The nanobody in this study covers a mixed surface on a YCII-related domain-containing protein from Pseudomonadota. On one side is a helical stretch bearing acidic and small residues, and beside it lie β-strands and loops where nonpolar side chains alternate with charged ones.

Target sequence: MLYASFARVRPDKVDKLQAWLAELMRRRAEVLESFRQEGTREEQAYLLPDGQGFVLVHITDADDSDQANAAYETSSLPIDIEHHAMLEECLAERLPLRPSYRCTAAGD

Starting nanobody (VHH): QVQLVESGGGLVQAGGSLRLSCAASGYTVTDYNMGWFRQAPGKEREGVAAMTRSTGKTLYADSVKGRFTISRDKGKNTVYLQMDSLKPEDTATYYCAAFDSPRYNGFIDHWGQGTQVTVSS

Predicted complex (target, then binder):
Amino acid sequence: MLYASFARVRPDKVDKLQAWLAELMRRRAEVLESFRQEGTREEQAYLLPDGQGFVLVHITDADDSDQANAAYETSSLPIDIEHHAMLEECLAERLPLRPSYRCTAAGD
Amino acid sequence: QVQLVESGGGLVQAGGSLRLSCAASGYTVTDYNMGWFRQAPGKEREGVAAMTRSTGKTLYADSVKGRFTISRDKGKNTVYLQMDSLKPEDTATYYCAAFDSPRYNGFIDHWGQGTQVTVSS
Repeated sequence: MLYASFARVRPDKVDKLQAWLAELMRRRAEVLESFRQEGTREEQAYLLPDGQGFVLVHITDADDSDQANAAYETSSLPIDIEHHAMLEECLAERLPLRPSYRCTAAGD
Repeated sequence: QVQLVESGGGLVQAGGSLRLSCAASGYTVTDYNMGWFRQAPGKEREGVAAMTRSTGKTLYADSVKGRFTISRDKGKNTVYLQMDSLKPEDTATYYCAAFDSPRYNGFIDHWGQGTQVTVSS
């Protein structure tokens, strides 16, 4: 099931966040270990420009987002600890968007 | 307004036990994922235990697995952390937290004020 989150990036932290996203791609084996703890199959992140700066758009395919969130919050993997610190430093506020359209071929 | 109030911290000898409580008001403890976090001086805050809102599934940091148990009492609207076989490295301020955030956006929705746990050797 797809889950998405949106957060405003602090204006002076965009380059730092971009560098971190690139670092995640280099550290794929560690990311996959985090996925196993979470029940995650895939994730994507975009830095979406708008007239006021950038929004981090994060999309995740996982079976249970509550379990994935709980696993991420209790993870002792170095990559997850670094990720927590990076997001705390670089993100300004959550944007509480919900889908304007959603359709799934999976069962009800 | 959601409020979380921790209690039960204190000084304990290594190998001892403590039970932390987190009384919630302004919402039902099943409305959020609930977690316990800790922060020692000079260290990053870390999550040690969590419970999922819908299924009540529990998850633990590797450093506390088998020693700590998170639980909830819906009737008292309270979340607990039973801490057994305590070690000096468990010394920290412990925070109760409620989170509903989609994964990876970096925000915890509500924090308690914290309670100190000190484990002497």

Residues are numbered sequentially along each chain, without an antibody numbering scheme. At the outset, the binder's CDR1, CDR2 and framework meet the target between Asp66 and Ser76, while CDR3 also reaches the strands around target Ser5 and Arg94. All structures and outcomes here are computational predictions, judged at the interface, and none is a measurement. Each candidate mutates the best binder so far, called the reference, and is compared with it.

The first candidate combines Phe99→Lys and Asn105→Asp in CDR3, and it outperforms the starting design in silico. Asn105 rested against target Ser5 and Arg94, and Asp105 keeps the serine contact while forming a salt bridge with the arginine. Lys99 retains target Asn69 but gives up the phenylalanine's contacts with Ala70 and Glu73, and brings a positive charge near Arg94. The salt bridge is the more obvious gain, though the two effects cannot be separated. Both mutations enter the reference.

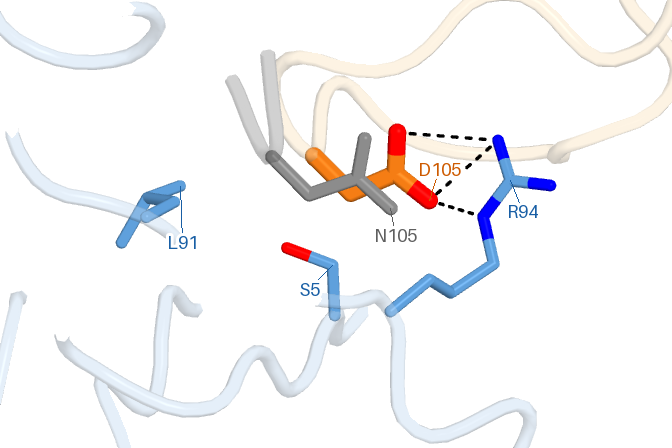
Asn105→Asp beside target Ser5, Leu91 and Arg94, with the old side chain in gray, the new one in orange and target residues in blue. Throughout, dashed lines are the polar contacts of just the one model drawn; the text follows the consensus of the predictions, so the two can differ.

Lys57→Tyr in CDR2, together with Asp105→Thr, is predicted to be deleterious. The tyrosine lies against target Gln67, which the lysine only grazed. Thr105 still touches target Ser5, but a neutral side chain cannot form the salt bridge with Arg94, and that loss may outweigh the added packing.

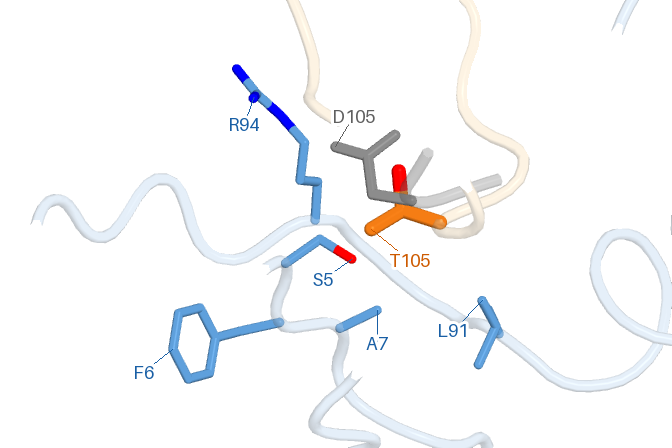
Asp105→Thr near target Ser5, Leu91 and Arg94.

Pairing Asn33→Leu in CDR1 with Thr52→Asp in CDR2 underperforms by a wide margin. The model cannot place this binder with confidence, so there are no new contacts to read. In the reference, Asn33 hydrogen-bonds to the backbone of target Asp66, and Thr52 sits against Asp66 and Gln67. Leucine's side chain cannot make that bond, and aspartate would bring negative charge to an acidic patch, so either could be responsible.

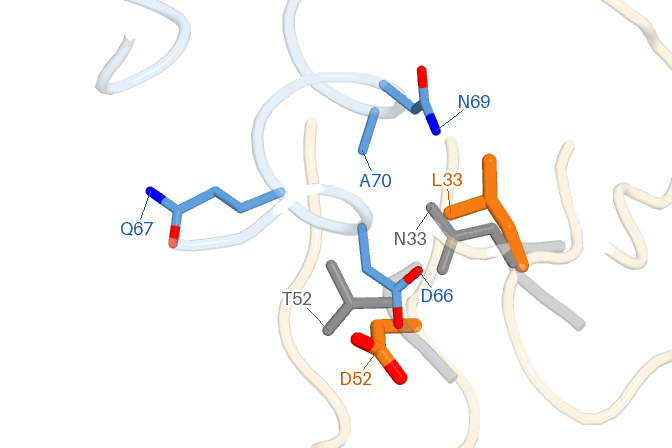
Thr52→Asp and Asn33→Leu, laid onto the reference pose, near target Asp66, Gln67, Asn69 and Ala70.

Thr52→Glu, made alone, is predicted to be strongly deleterious. Glutamate preserves the threonine's contacts with target Asp66 and Gln67, but its carboxylate comes close to Asp64. Repulsion is a likely contributor, and the longer side chain may also fit poorly.

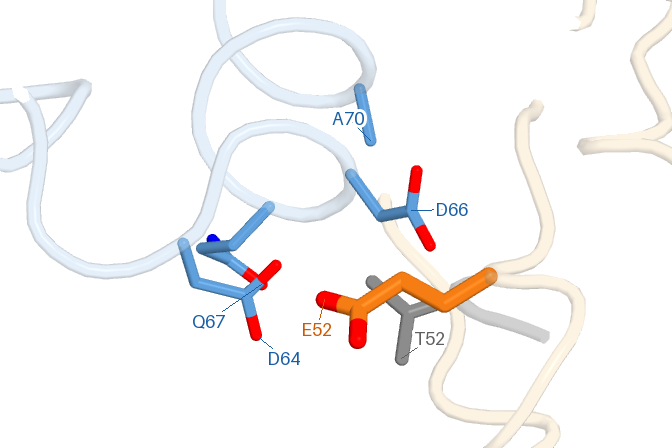
Thr52→Glu among target Asp64, Asp66, Gln67 and Ala70.

With Asp105→Glu and Phe107→Glu in CDR3, the binder underperforms in silico. Glu105 keeps the negative charge yet loses the salt bridge to target Arg94, landing against His58 and near the acidic Glu43. Phe107 lay along the target from Leu91 to Arg94, whereas Glu107 touches only Arg94. Having the right charge seems to be of little use without the right reach and shape.

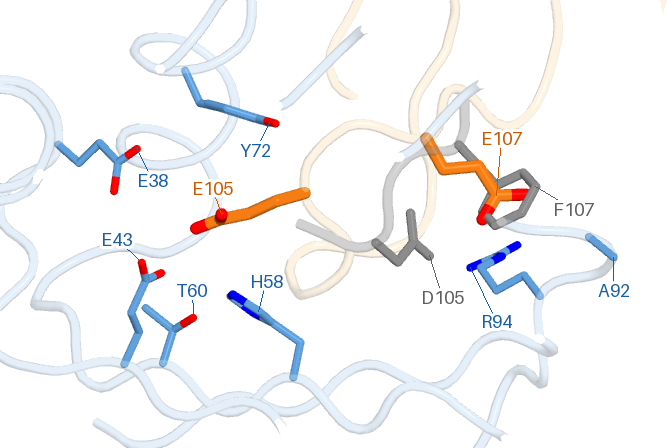
Asp105→Glu and Phe107→Glu with target Glu43, His58, Ala92 and Arg94.

Next come Pro102→Ser and Asp105→Asn, both in CDR3, a combination predicted to be deleterious. Proline leaned on target Tyr3, while serine only brushes Ser5, Asn69 and Arg94. Restoring asparagine at binder position 105 removes the salt bridge with Arg94 and leaves glancing contacts. The result fits a preference for aspartate, although losing the proline could matter too.

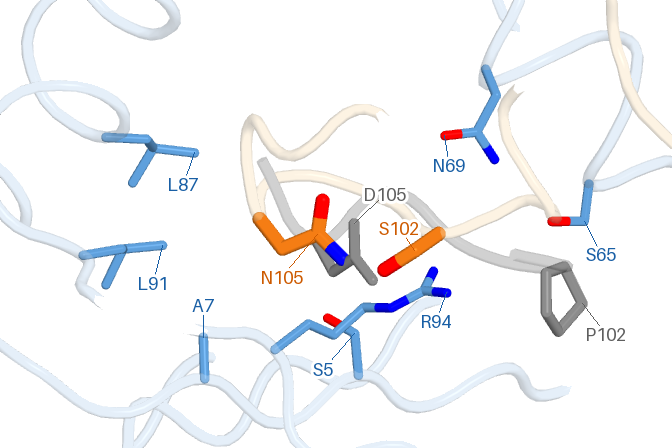
Asp105→Asn and Pro102→Ser near target Ser5, Asn69, Leu91 and Arg94.

The single CDR3 mutation Arg103→Phe is predicted to be neutral. Where arginine touched target Ala4, the ring settles against Tyr3, Thr60, Ala62 and Ala68, and its backbone hydrogen-bonds to Ser5. These extra contacts bring no clear gain, so the reference keeps arginine, but the position evidently tolerates an uncharged aromatic residue.

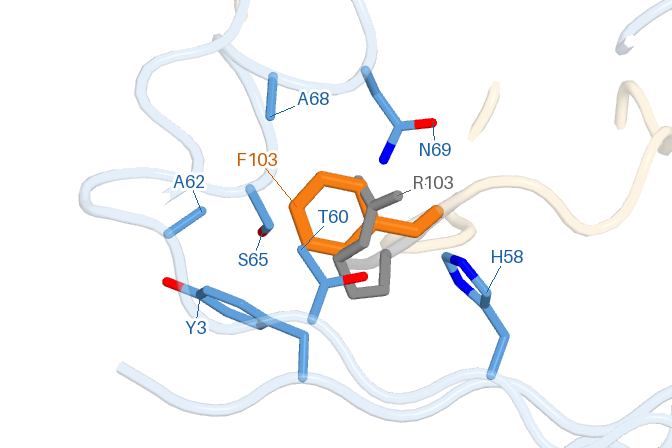
Arg103→Phe with target Tyr3, Thr60, Ala62 and Ala68.

A candidate carrying Arg53→His in CDR2 and Arg103→Leu underperforms the reference in silico. His53 hydrogen-bonds to target Asp66, replacing the arginine's salt bridge and packing there. Leu103 trades the contact with target Ala4 for a backbone hydrogen bond to Asn69. Since binder position 103 can shed its charge without harm, the lost salt bridge is a plausible cause, though leucine may simply offer too little surface.

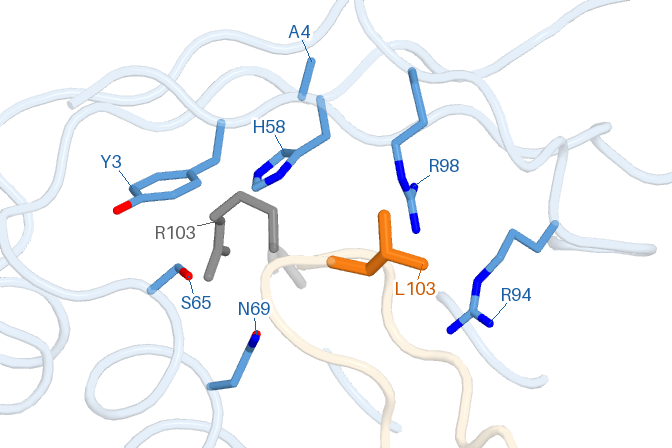
Arg103→Leu near target Tyr3, Ala4 and Asn69.

Thr52→Leu, combined with Asp109→Gln in CDR3, is predicted to be deleterious. Leucine meets target Asp66 and Gln67 just as threonine did, now with a bulkier, wholly nonpolar side chain on a polar patch. Gln109 scarcely reaches target Arg94, with which Asp109 formed a salt bridge. Either the poorer chemical match or the missing charge pair could account for the decline.

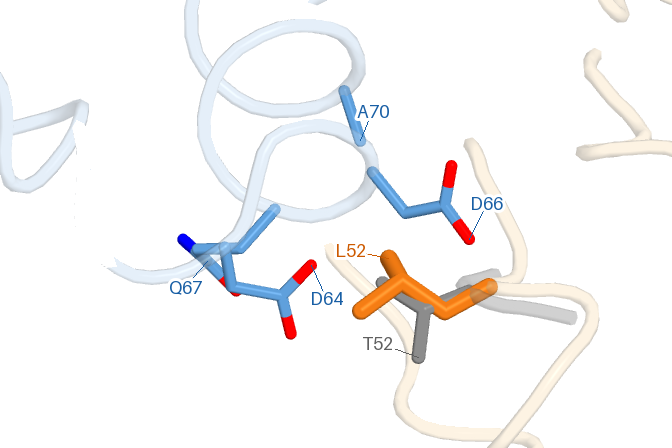
Thr52→Leu beside target Asp64, Asp66, Gln67 and Ala70.

On its own, Lys99→Leu underperforms badly in silico. Leucine removes the like-charge approach to target Arg94 and contacts Glu73 in place of Asn69. Elsewhere, binder Ala50 leaves target Ala70 and binder Asp62 leaves target Ser76, while binder Lys57 gains a salt bridge to target Asp64. The pose appears to shift, but these contacts do not readily explain so large a drop.

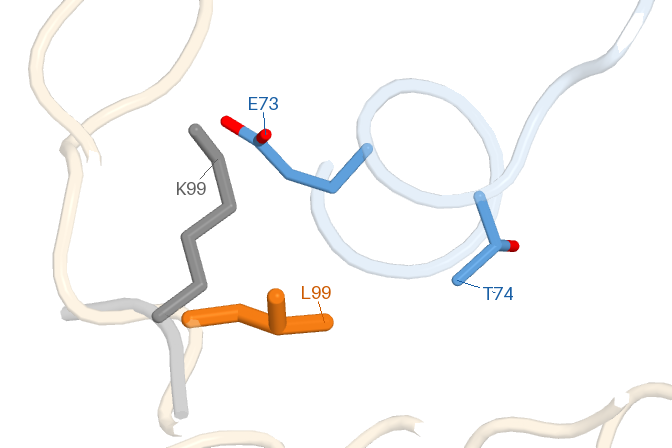
Lys99→Leu near target Glu73 and Thr74, with the old binder laid onto the new pose.

The neighboring CDR3 mutations Pro102→Tyr and Arg103→Trp are together predicted to be beneficial. Tyr102 keeps proline's contact with target Tyr3 and adds Arg98. Trp103 leaves target Ala4 to spread across Ser5, Arg94, Pro96, Leu97 and Arg98, with a backbone hydrogen bond to Asn69. Binder Ser101 also gains hydrogen bonds to target Ser65 and Asp66. Broad rings suit proline, leucine and the flat faces of arginines, which probably helps here, although neither mutation can claim the credit alone. Both join the reference.

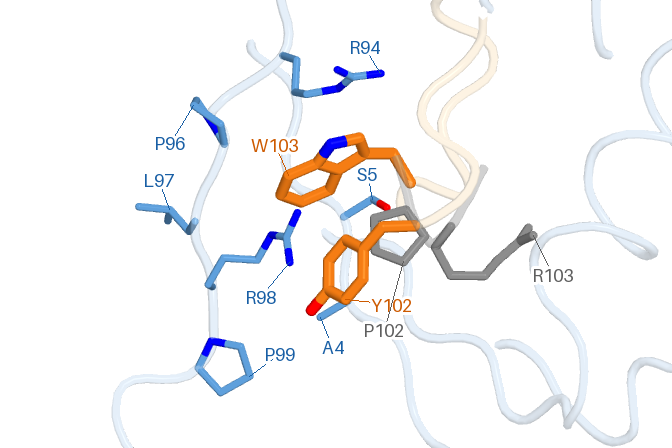
Arg103→Trp and Pro102→Tyr with target Ser5, Arg94, Pro96, Leu97 and Arg98.

Against this updated reference, Lys57→Thr with Ser101→Asn in CDR3 underperforms in silico. Lys57 now hydrogen-bonds to target Gln67, which the shorter threonine hardly reaches. Asn101 still bonds to target Ser65, Asp66 and Asn69, much as serine did, but binder Tyr102 and Tyr104 both lose contact with target Tyr3. The larger residue may be nudging the loop out of place, on top of the loss in CDR2.

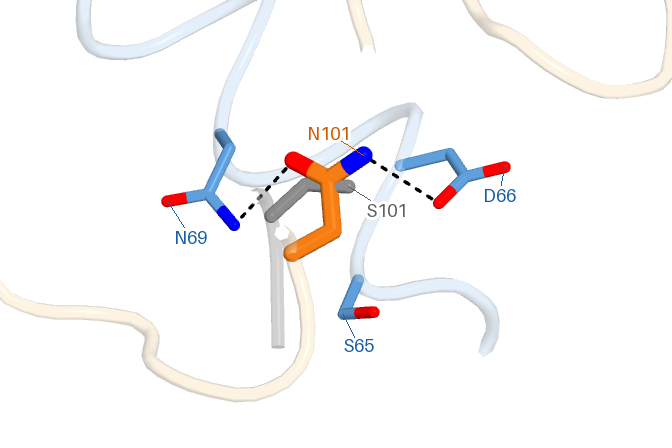
Ser101→Asn with target Ser65, Asp66 and Asn69.

The prediction for Ser101→Lys with Tyr102→Arg is deleterious. Despite its complementary charge, lysine only skims target Asp66 and Ser65, and serine's hydrogen bonds disappear. Arg102 stays against target Arg98, gaining a backbone bond, but leaves Tyr3. Binder Asp100 also loses its salt bridge to target Arg98, suggesting that these long cationic side chains disturb the surrounding loop.

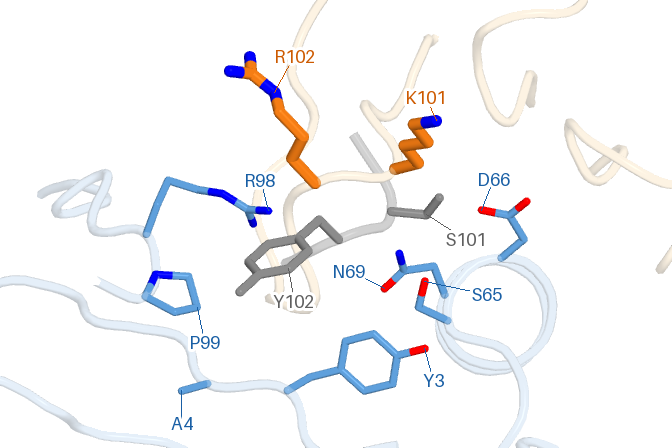
Ser101→Lys and Tyr102→Arg near target Tyr3, Ser65, Asp66 and Arg98.

Lys99→Met plus Ser101→Gly also underperforms in silico. Like leucine before it, Met99 touches target Glu73 and removes the charge near Arg94, again with no overall benefit. Glycine keeps the backbone bond to target Ser65 but loses serine's contacts with Asp66 and Asn69. Having no side chain, it cannot supply a hydroxyl and may leave the loop more flexible.

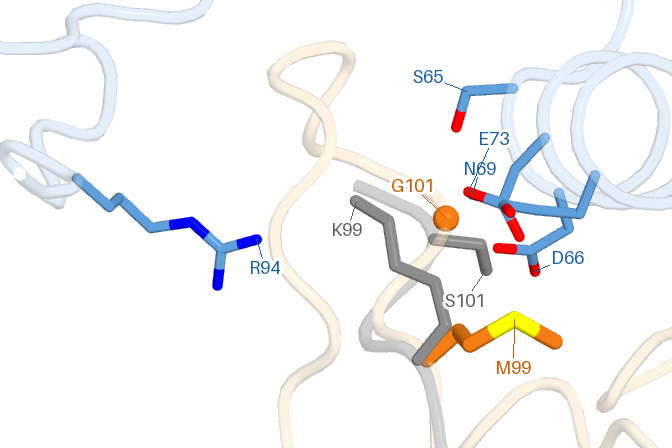
Ser101→Gly and Lys99→Met with target Ser65, Asp66, Asn69, Glu73 and Arg94.

Tyr104→Phe, a lone mutation in CDR3, outperforms the reference in silico. Both rings nestle against target Tyr3, Thr60, Ser65 and Ala68, and both residues make backbone hydrogen bonds to Ser5 and His58, so the contacts do not explain the gain. One possibility is that tyrosine's hydroxyl, which has no hydrogen-bond partner on the target in the reference, is costly to shield from water. Phe104 is carried forward.

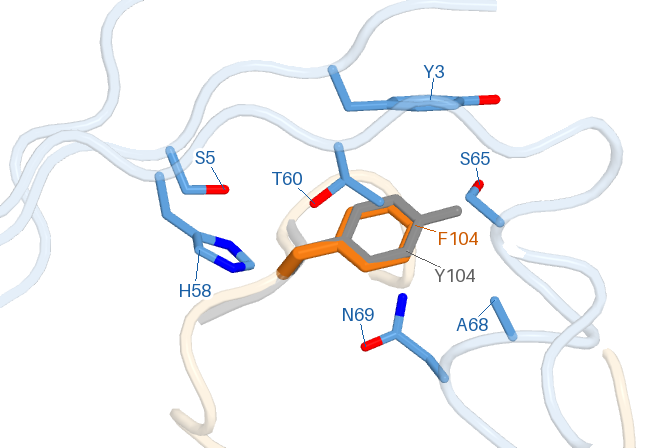
Tyr104→Phe among target Tyr3, Ser5, His58, Thr60, Ser65 and Ala68.

Making Tyr102→His and Ile108→Leu in CDR3 is predicted to be deleterious. The smaller histidine ring holds on to target Arg98 but no longer reaches Tyr3. Isoleucine and leucine alike make only a glancing contact with target Glu73. The lost aromatic contact is the visible difference, though an effect of Leu108 on loop shape remains possible.

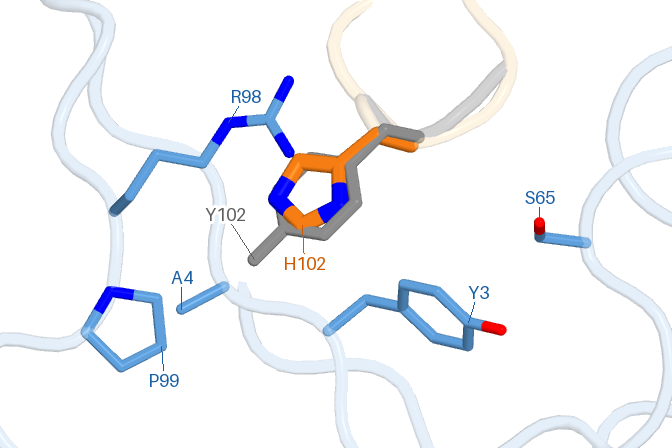
Tyr102→His with target Tyr3, Arg98 and Pro99.

The candidate with Thr52→Ala and Phe107→Tyr underperforms severely in silico. Ala52 still touches target Asp66, although it lacks threonine's hydroxyl and branching. Tyr107 retains only Arg94 from phenylalanine's run of contacts along target Leu91, Ala92, Glu93 and Arg94. As with glutamate earlier, a polar group may keep this side chain from seating on the strand, but the alanine could share the blame.

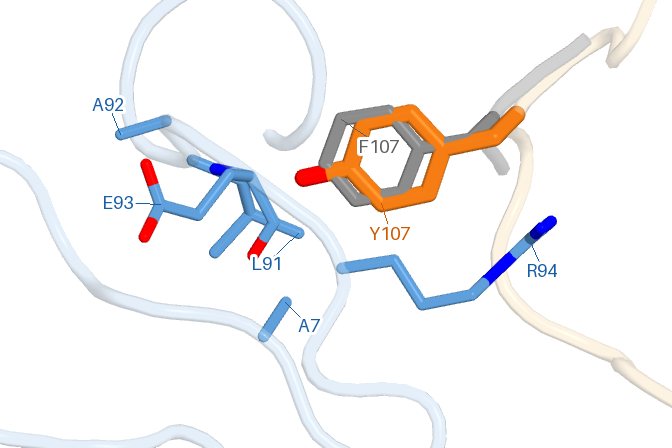
Phe107→Tyr beside target Leu91, Ala92, Glu93 and Arg94.

Tyr102→Glu and Phe104→Ala are jointly predicted to be deleterious. Glu102 forms a salt bridge with target Arg98 in exchange for tyrosine's packing on Tyr3 and Arg98. Ala104 keeps the backbone bonds to target Ser5 and His58 but vacates the space between Tyr3, Thr60, Ser65 and Ala68. The new charge pair apparently cannot make up for removing both rings.

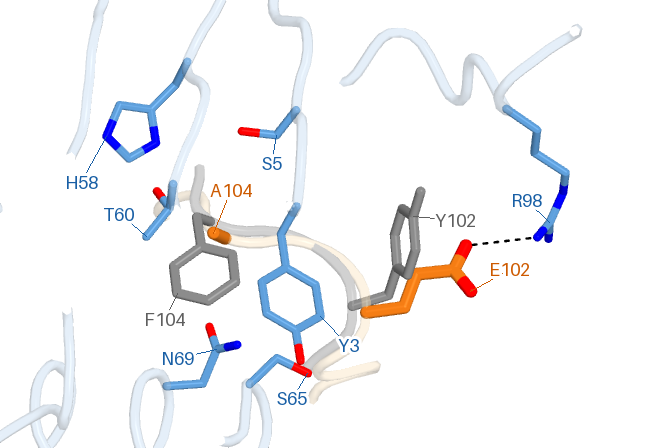
Phe104→Ala and Tyr102→Glu with target Tyr3, Ser5, His58, Thr60 and Arg98.

Ser101→Tyr alongside Trp103→Phe underperforms by a large margin in silico. Tyr101 maintains the backbone bonds to target Ser65 and Asn69 but loses Asp66. Phe103 covers target Arg94 and Pro96 while giving up tryptophan's reach to Ser5, Leu97 and Arg98. Phenylalanine merely matched arginine here in an earlier reference, so a smaller ring and an ill-fitting Tyr101 may both contribute.

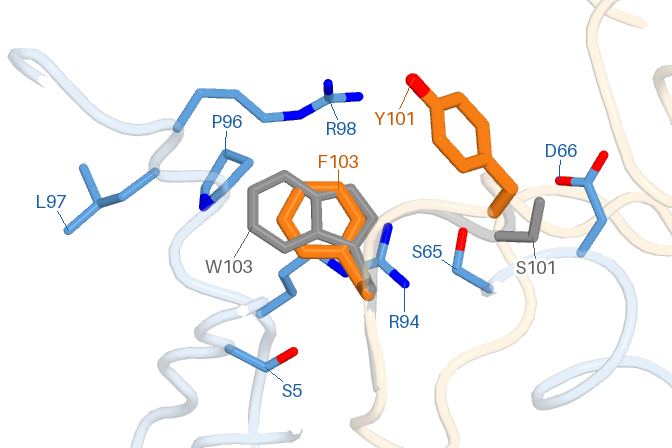
Trp103→Phe and Ser101→Tyr with target Asp66, Arg94, Pro96, Leu97 and Arg98.

The best design overall therefore carries Phe99→Lys, Pro102→Tyr, Arg103→Trp, Tyr104→Phe and Asn105→Asp, all in CDR3. It far outperforms the starting nanobody in silico, and its interface is modelled with confidence.

Final nanobody: QVQLVESGGGLVQAGGSLRLSCAASGYTVTDYNMGWFRQAPGKEREGVAAMTRSTGKTLYADSVKGRFTISRDKGKNTVYLQMDSLKPEDTATYYCAAKDSYWFDGFIDHWGQGTQVTVSS

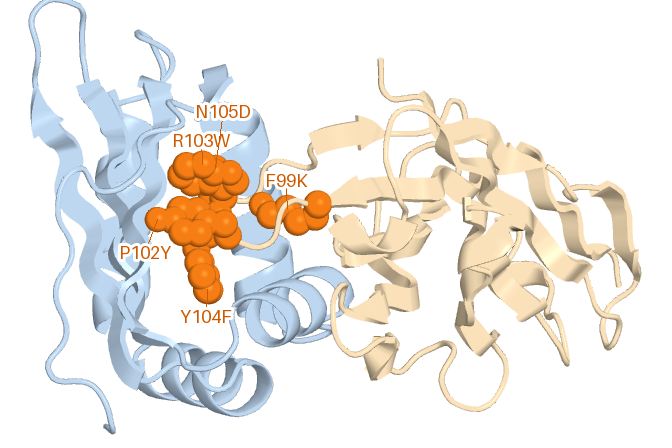
The whole final complex, with the target in pale blue, the binder in pale orange and side chains that differ from the start as orange spheres.

For this target, the predictions favor a CDR3 that lays aromatic rings over the strands and the adjoining loop. Binder Tyr102 spans target Tyr3 and Arg98, Trp103 covers the stretch from Arg94 to Arg98, Phe104 fills the space by Tyr3 and Thr60, and Phe107 follows Leu91 to Arg94. Short acidic side chains complement the target's arginines, with binder Asp105 and Asp109 pairing with Arg94, and Asp100 with Arg98.

At the helix, the predictions favor polar partners for target Asp66: binder Asn33, Thr52 and Ser101, with Arg53 supplying a positive charge. Binder Phe37, Ala50 and Leu59 add packing around target Ala70, Ala71 and Glu73. Lysine is preferred to leucine at binder position 99, for reasons the contacts leave unclear.

The changes to avoid, by the same predictions, are an acid at binder position 52, a side chain larger or smaller than serine at 101, a neutral or longer replacement for Asp105, smaller or charged substitutes for the CDR3 rings, and hydroxyls on the rings at 104 and 107. The evidence is most direct for Thr52→Glu, Lys99→Leu and Tyr104→Phe, each made alone, while most of the other preferences are inferred from paired mutations.